User: The binder is a nanobody covering a patch of strands, neighbouring loops and one edge of a helix on a bacterial TfoX N-terminal domain-containing protein.

Target: MPNIEAVWARIQEHESEEFHQIRGKAFHYGMFGGSIALSTTNQQIAKSDFEKALERVPLRNTVPVQDLRGPSYIYAILMDKRIRQNDW

Starting nanobody: QVQLVESGGGSVQAGGSLRLSCAASGQTLFNFSIGWFRQAPGKEREGVAALITFLGRAYYADSVKGRFTVSLDNAKNTVYLQMNSLKPEDTALYYCAAVRKGQEVSLSESSYAYWGQGTQVTVSA

The two are predicted to dock like this:
């Protein structure tokens, strides 16, 4: 199980690429100030939110991360093949 | 291997407006994110605005929020800083700076690898 630093590096590597929420809505993200910025909302999601979510992978849906900021985005990113790379 | 040239500086009375341009050559600015910085005489250079170009997301220092707007014209490979409601405190040498896509963007100058020469803005009372 890779740590948050390894997973964050994967997230950085794939910035600007297209991702999809669980219902299929497309979005993009970019790295800003220790967080990600999103194409579809002014909300930012911090590395620490991803670290907390990483303790709960694999995610069946967004419910296990509803207490975190941006649960639909966290789900979409962590469960994407480019990010999870079969590690969860 | 991107070169940045600022223009559009000048003198204006308080309450006025100016639009700065940052023209890029060598590569498309879409592959970069852009910051605007300023340095007043005797002061440290400070971040004014940042633009994540591929998202169209802009961030501003608290001192300029609501007055300054950053935008990108991909066709002209140019980023603009529209400065409205200018104050004497905005007097400074203004720089644009760039960092490649995939690198962290911020209002800190340490995020940026490529810099223009600066353009002077002077706001009189």
């Amino acid at each position: 199980m890779p740590n948050i630093e390894a997973v964050w590096a994967r997230i950085q590597e794939h910035e600007s690429e297209e991702f999809h929420q669980i219902r299929g809505k497309a979005f993009h993200y970019g790295m800003f100030g220790g967080s990600i910025a999103l194409s579809t909302t002014n909300q930012q999601i911090a590395k620490s939110d991803f670290e907390k979510a990483l303790e709960r992978v694999p995610l069946r849906n967004t419910v296990p991360v509803q207490d975190l900021r941006g649960p639909s985005y966290i789900y979409a990113i962590l469960m994407d093949k480019r990010i999870r790379q079969n590690d969860w | 291997q991107v070169q940045l040239v600022e223009s559009g500086g000048g003198s204006v009375q308080a309450g006025g407006s100016l639009r700065l341009s940052c023209a890029a050559s060598g590569q498309t600015l879409f592959n970069f994110s852009i910051g605007w910085f300023r340095q007043a005489p005797g002061k440290e250079r400070e971040g004014v605005a940042a633009l994540i170009t591929f998202l169209g997301r802009a961030y501003y220092a608290d001192s300029v929020k609501g007055r300054f707007t950053v935008s990108l014209d991909n066709a002209k490979n140019t980023v603009y800083l529209q400065m409205n409601s200018l104050k004497p405190e905005d007097t400074a040498l203004y720089y644009c700076a760039a960092v490649r896509k995939g690198q962290e963007v911020s209002l800190s100058e340490s995020s940026y690898a490529y810099w223009g020469q600066g353009t002077q803005v002077t706001v009189s009372a």

What does it touch?

Reply: Numbering each chain sequentially, without an antibody scheme, the nanobody's CDR2 and CDR3 lie over target strand residues such as Y29, G30, F32 and A37, and loop residues such as E15, S16 and T41. All structures and binding outcomes here are computer predictions, with none measured.

User: In CDR2, Y59 rests against target F32 and hydrogen-bonds to target Q44. What does Y59F do?

Reply: The predicted effect is positive, and this becomes the working design. F59 keeps the F32 contact without the Q44 bond. Binder G102 gains a backbone bond to target Q12, while binder R57 loses its bond to target N42. The ring appears to matter more here than the hydroxyl.

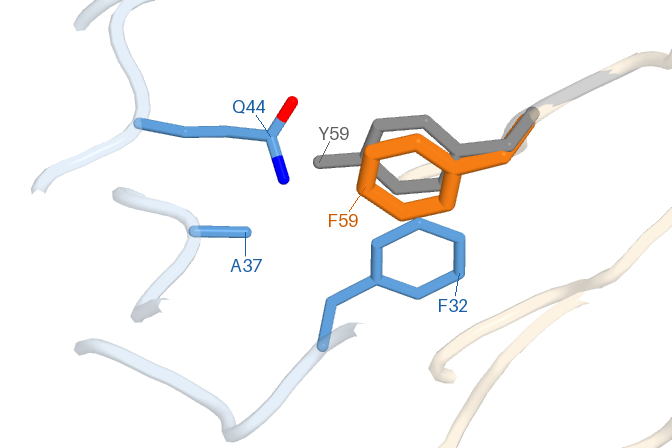
Y59F near target F32, A37 and Q44, with the old side chain gray, the new one orange and target residues blue. Each close-up shows one of several predicted models, with close polar atoms joined by dashes; the text follows the consensus of the predictions, so the two can differ.

User: What about S33A in CDR1, where the serine makes no lasting target contact?

Reply: It is predicted to bind worse, so serine stays. Alanine makes no lasting contact either, but binder E104 loses a bond to the target's G33 backbone. The serine may help position CDR3 indirectly.

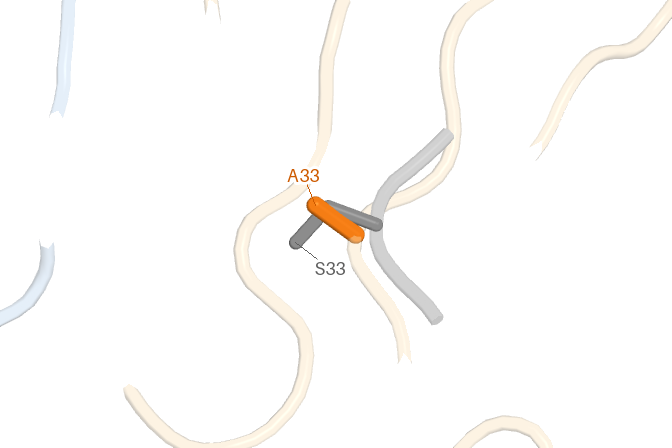
S33A, with no target residue close enough to draw.

User: Binder R57 hydrogen-bonds to the backbone of target L38 and T41. How does R57K fare?

Reply: The substitution is predicted to be neutral, and arginine remains. Lysine keeps both bonds, touches target S39 and bonds to N42. Either long, positive side chain seems able to supply these backbone oxygens with hydrogen bonds.

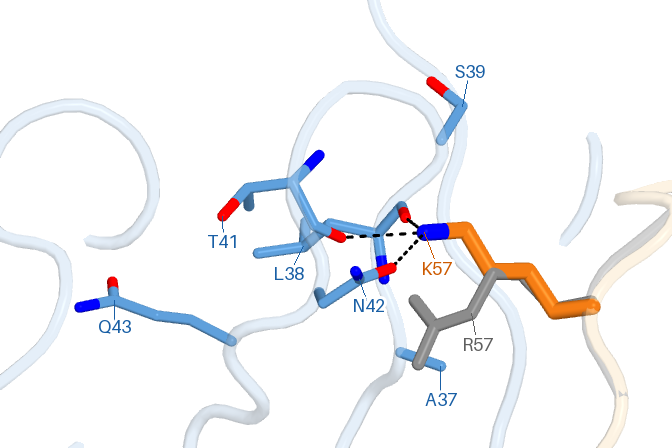
R57K beside target A37, L38, S39, T41, N42 and Q43.

User: Take I52L with Q103R. In CDR2, I52 contacts target F32, and in CDR3, Q103 only grazes target Q12, E15 and M31.

Reply: This variant is predicted to bind better, and both substitutions enter the working design. L52 lies against target G30, and R103 bonds to E15 through its backbone. Binder A50 now meets F32, and L55 reaches L38. Binder E104 gains a bond to W8 but loses its G33 contacts, and G102 loses its Q12 bond. The interface seems to resettle, and neither substitution can take sole credit.

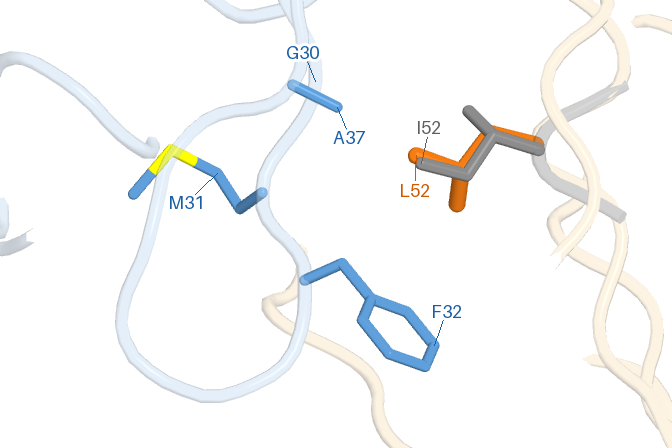
I52L near target G30, M31, F32 and A37.

User: Binder F59 sits against target F32. What happens with F59Y in this background?

Reply: The predicted effect is strongly negative, so phenylalanine stays. Tyrosine still touches F32, with no Q44 bond. Three binder-to-target contacts disappear: L55 to L38, R103 to E15 and E104 to Q12. A small shift of the whole pose may be responsible.

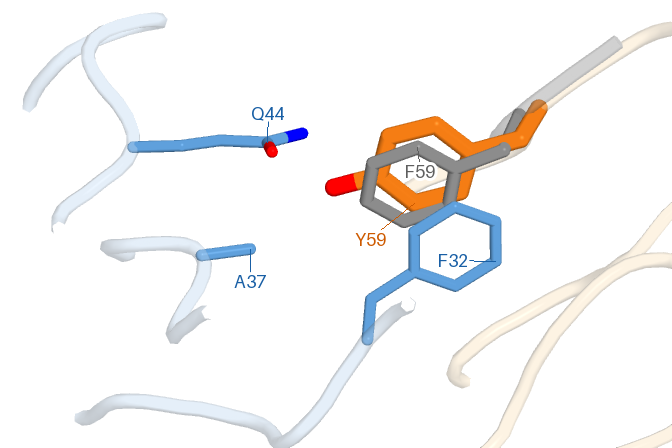
F59Y beside target F32, A37 and Q44.

User: And F59N, replacing that same ring against F32?

Reply: It is predicted to bind far worse and is set aside. No reliable bound arrangement emerges, so new contacts are unknown. A short, polar side chain is probably a poor partner for the target's aromatic ring.

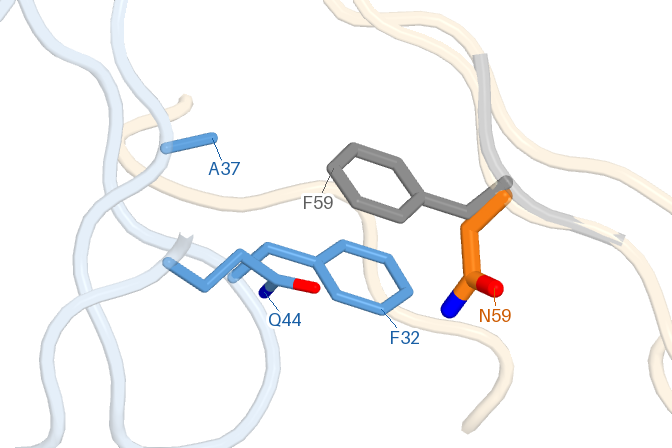
F59N laid onto the working design's pose, near target F32, A37 and Q44.

User: What about V105R with L107A? Both CDR3 residues contact target F32, and V105 makes backbone-to-backbone bonds with target M31 and G33.

Reply: The pair is predicted to be strongly deleterious and is dropped. The nanobody cannot be placed with confidence. Adding a charge and shrinking a side chain may strip hydrophobic cover from F32, though their effects cannot be separated.

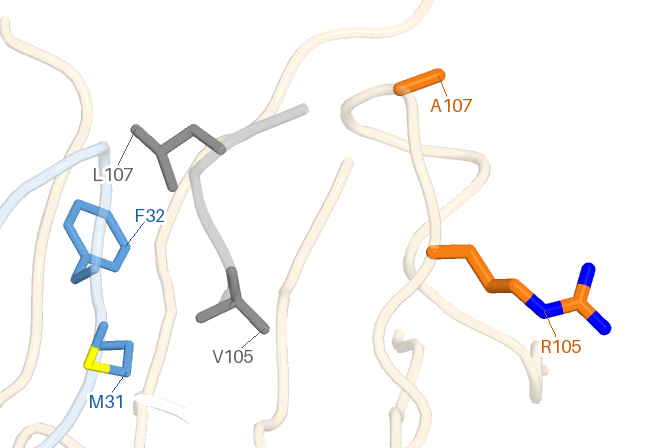
V105R and L107A laid onto the working design's pose, near target M31 and F32.

User: Consider L55W with R57M. Binder L55 touches target H28, Y29, A37, L38 and S39, while R57 bonds to the L38 and T41 backbone and touches N42.

Reply: The predicted effect is strongly negative, so neither is kept, and the binding geometry is uncertain. Tryptophan may overfill the leucine's niche, and methionine cannot donate arginine's hydrogen bonds. Either could account for the result.

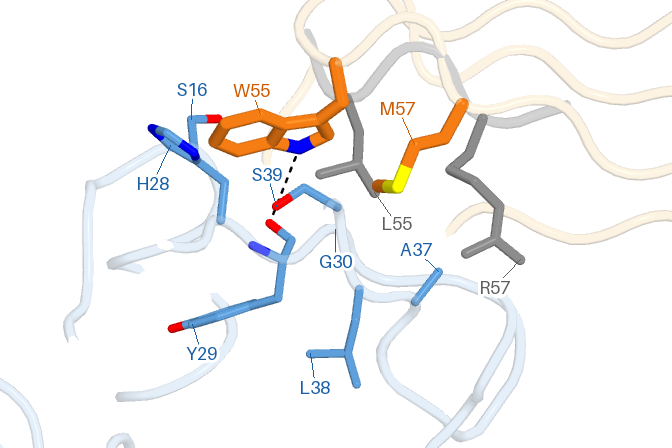
L55W and R57M among target S16, H28, Y29, G30, A37, L38 and S39.

User: How does F59M do in place of the ring contacting target F32?

Reply: Methionine is predicted to bind worse and is not adopted. It still touches F32, as binder L52 and R57 now do, and binder F54 reaches Y29. However, binder A50 leaves F32, L55 leaves H28, and R103 loses its E15 bond. A flexible chain may hold the arrangement less well than a flat ring.

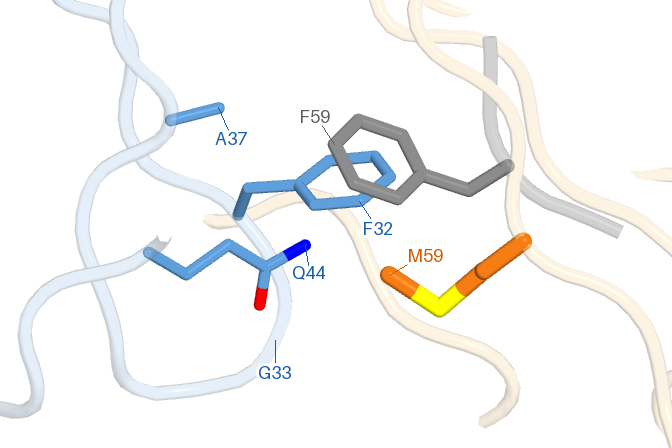
F59M near target F32, G33, A37 and Q44.

User: In CDR3, L107 contacts target F32 and S111 has no persistent target contact. What do L107F and S111D do together?

Reply: They are predicted to be beneficial, and both join the working design. F107 keeps the F32 contact, D111 stays off the interface, and binder R57 gains a bond to the target's N42 backbone. Ring-to-ring packing or an indirect effect of aspartate could contribute.

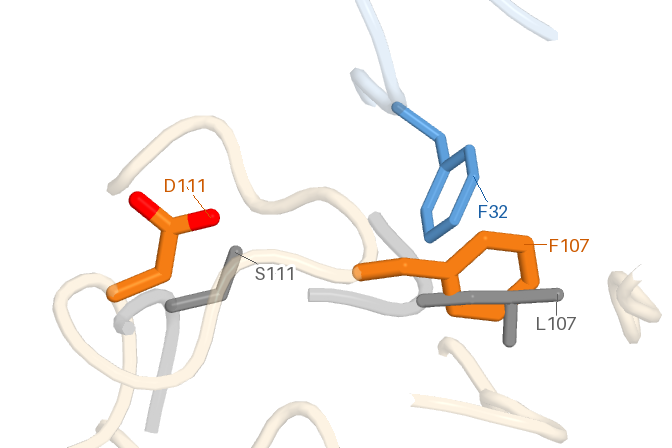
L107F and S111D, with target F32.

User: What of F59M with S106D? Binder F59 contacts target F32, while S106 just brushes F32 and G33.

Reply: This variant is predicted to bind much worse and is discarded. M59 touches F32 and Q44, D106 remains peripheral, and binder R57 trades its bond to the N42 backbone for another bond to that residue. These modest changes do not explain so large a drop.

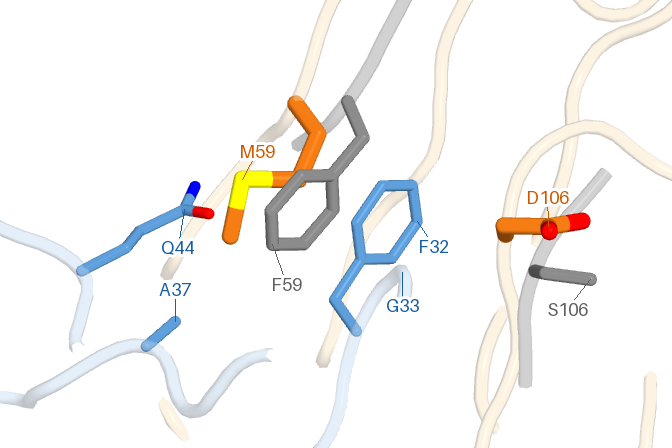
F59M and S106D near target F32, G33, A37 and Q44.

User: Binder R57 now touches target N42 and bonds to the backbone of L38, T41 and N42. What about R57P?

Reply: The predicted effect is strongly negative, and arginine stays. Proline only skims target A37, and binder F54 loses contact with G30. Unlike arginine or lysine, proline cannot donate hydrogen bonds, which probably matters here, and it may also distort CDR2.

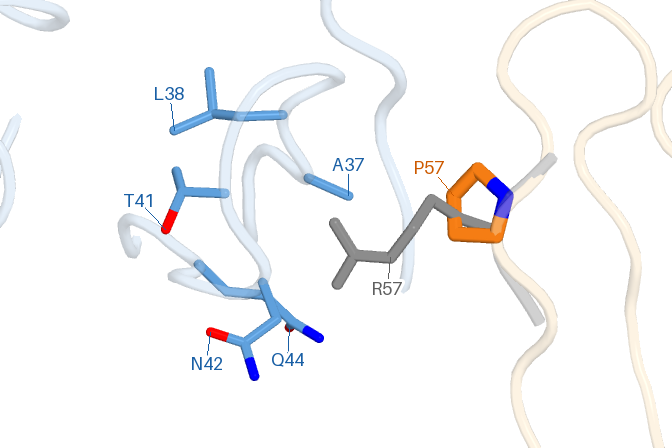
R57P near target A37, L38, T41, N42 and Q44.

User: Binder F107 lies against target F32. What does F107L do?

Reply: It is predicted to be neutral, leaving the working design unchanged. Leucine also contacts F32, so a ring seems unnecessary here. This suggests that D111 contributes to the earlier paired gain, though the contacts do not show how.

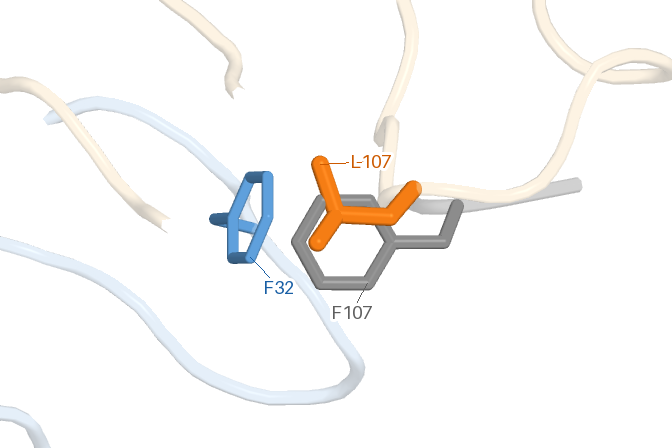
F107L beside target F32.

User: In CDR2, F54 covers target E15, S16 and G30. How does F54N compare?

Reply: Asparagine is predicted to bind far worse and is not kept. It touches S16 and forms hydrogen bonds with S16, H28 and Y29, the last two involving backbone. Binder L55 gains contact with G30, while E104 loses its Q12 bond. The new polar bonds apparently cannot replace the ring's broad coverage.

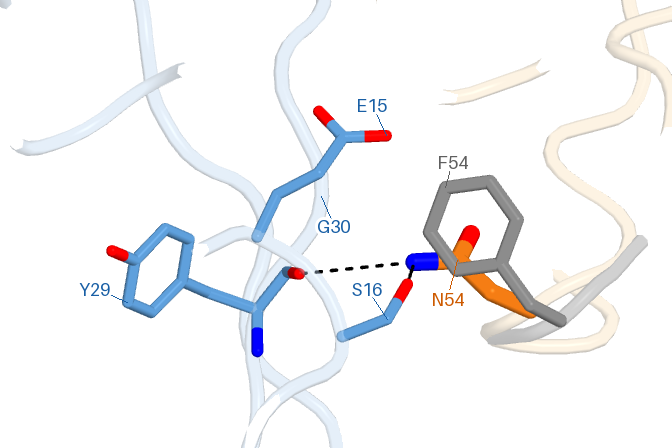
F54N near target E15, S16, Y29 and G30.

User: And R103Q with F107Y? Binder R103 bonds through its backbone to target E15, and F107 contacts target F32.

Reply: The pair is predicted to be neutral, so the working design stands. Both contacts persist. The E15 bond needs no particular side chain, and tyrosine can evidently cover F32 from this position.

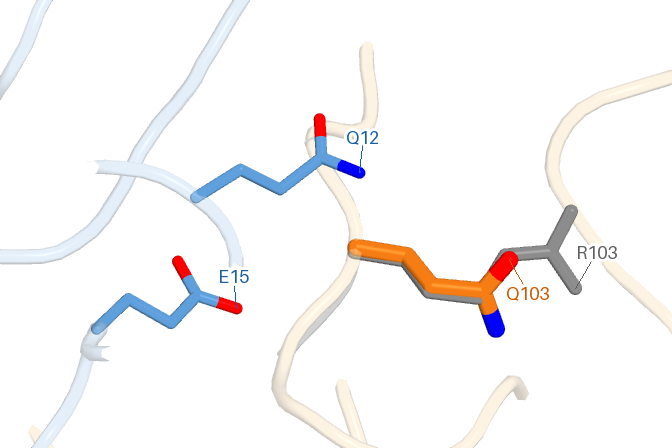
R103Q beside target Q12 and E15.

User: Binder L55 nestles among target H28, Y29, A37, L38 and S39. What happens with L55D?

Reply: It is predicted to be strongly deleterious, and leucine stays. No dependable pose results. Burying a charge in a niche that accommodates leucine is probably costly.

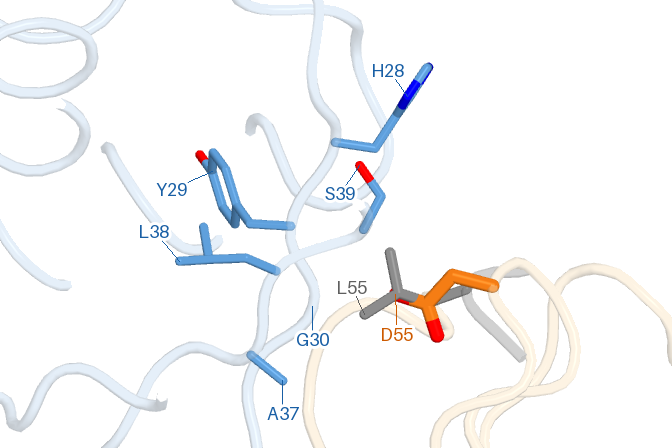
L55D laid onto the working design's pose, among target H28, Y29, G30, A37, L38 and S39.

User: In CDR3, E104 bonds to target W8 and the G34 backbone, bonds through its own backbone to Q12, and touches M31. What about E104Y?

Reply: The predicted effect is negative, so glutamate remains. Tyrosine replaces all of that with a contact to target G33. The carboxylate seems better suited to accepting hydrogen bonds at this edge.

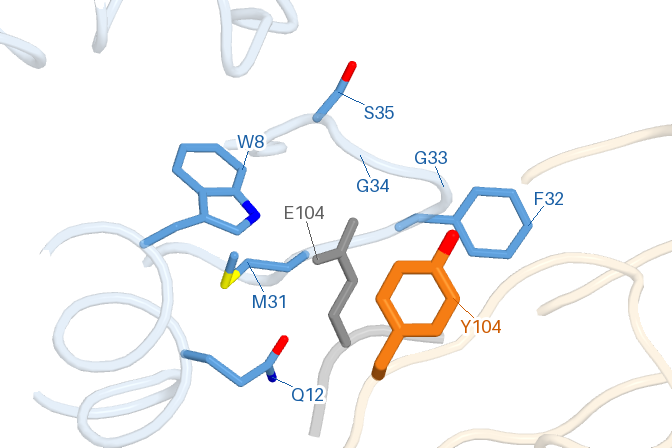
E104Y near target W8, Q12, M31, F32, G33, G34 and S35.

User: Binder L52 rests on target G30. How does L52V fare?

Reply: Valine is predicted to bind much worse and is dropped. It hardly reaches G30 or M31. Binder F54 gains contact with Y29, but R57 loses its bond to the N42 backbone and E104 its bond to Q12. Glycine has no side chain to meet the binder partway, so leucine's reach probably helps.

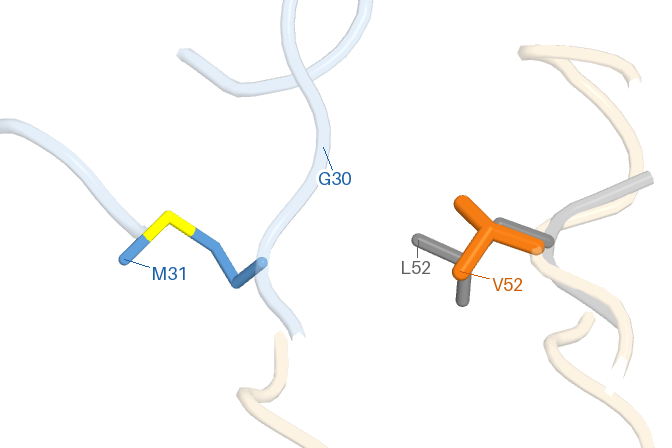
L52V near target G30 and M31.

User: Binder F59 still contacts target F32. What does F59Y do with F107 and D111 present?

Reply: Here the predicted effect is positive, and tyrosine enters the working design. Y59 touches F32 without bonding to Q44. Binder F54 gains a backbone bond to target H28, while R57 loses its bond to the N42 backbone. The contacts do not explain the reversal from the earlier F59Y, but the preferred ring appears to depend on the surrounding sequence.

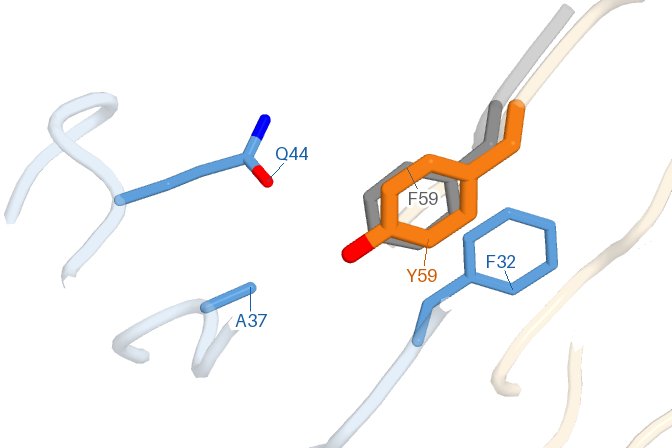
F59Y with target F32, A37 and Q44.

User: Which design is best overall, and what does this target want?

Reply: The best is this last variant, carrying I52L, Q103R, L107F and S111D. It has a confidently modelled interface and is predicted to bind far better than the starting nanobody.

Its sequence: QVQLVESGGGSVQAGGSLRLSCAASGQTLFNFSIGWFRQAPGKEREGVAALLTFLGRAYYADSVKGRFTVSLDNAKNTVYLQMNSLKPEDTALYYCAAVRKGREVSFSESDYAYWGQGTQVTVSA

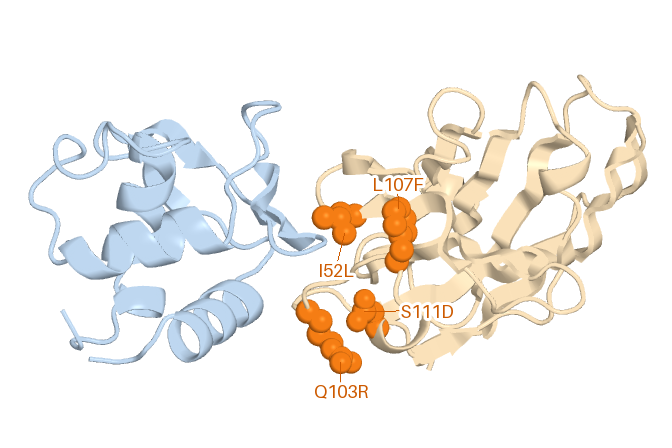
The whole final complex, with the target pale blue, the binder pale orange and side chains that differ from the start as orange spheres.

The predictions favor hydrophobic cover around target F32, supplied by binder A50, Y59, V105 and position 107. Position 59 prefers an aromatic ring, with phenylalanine or tyrosine chosen by context, while 107 tolerates leucine or either ring. Along the neighbouring target surface, the predictions favor L52 over G30, F54 across E15, S16 and G30, and L55 between Y29 and A37.

At the polar edges, they favor arginine or lysine at binder position 57 for the target's L38 and T41 backbone, and glutamate at 104 for W8 and G34. Binder S33 and probably D111 appear to help indirectly. The changes to avoid are valine at 52, small polar or charged residues at 54, 55 and 59, proline at 57 and tyrosine at 104.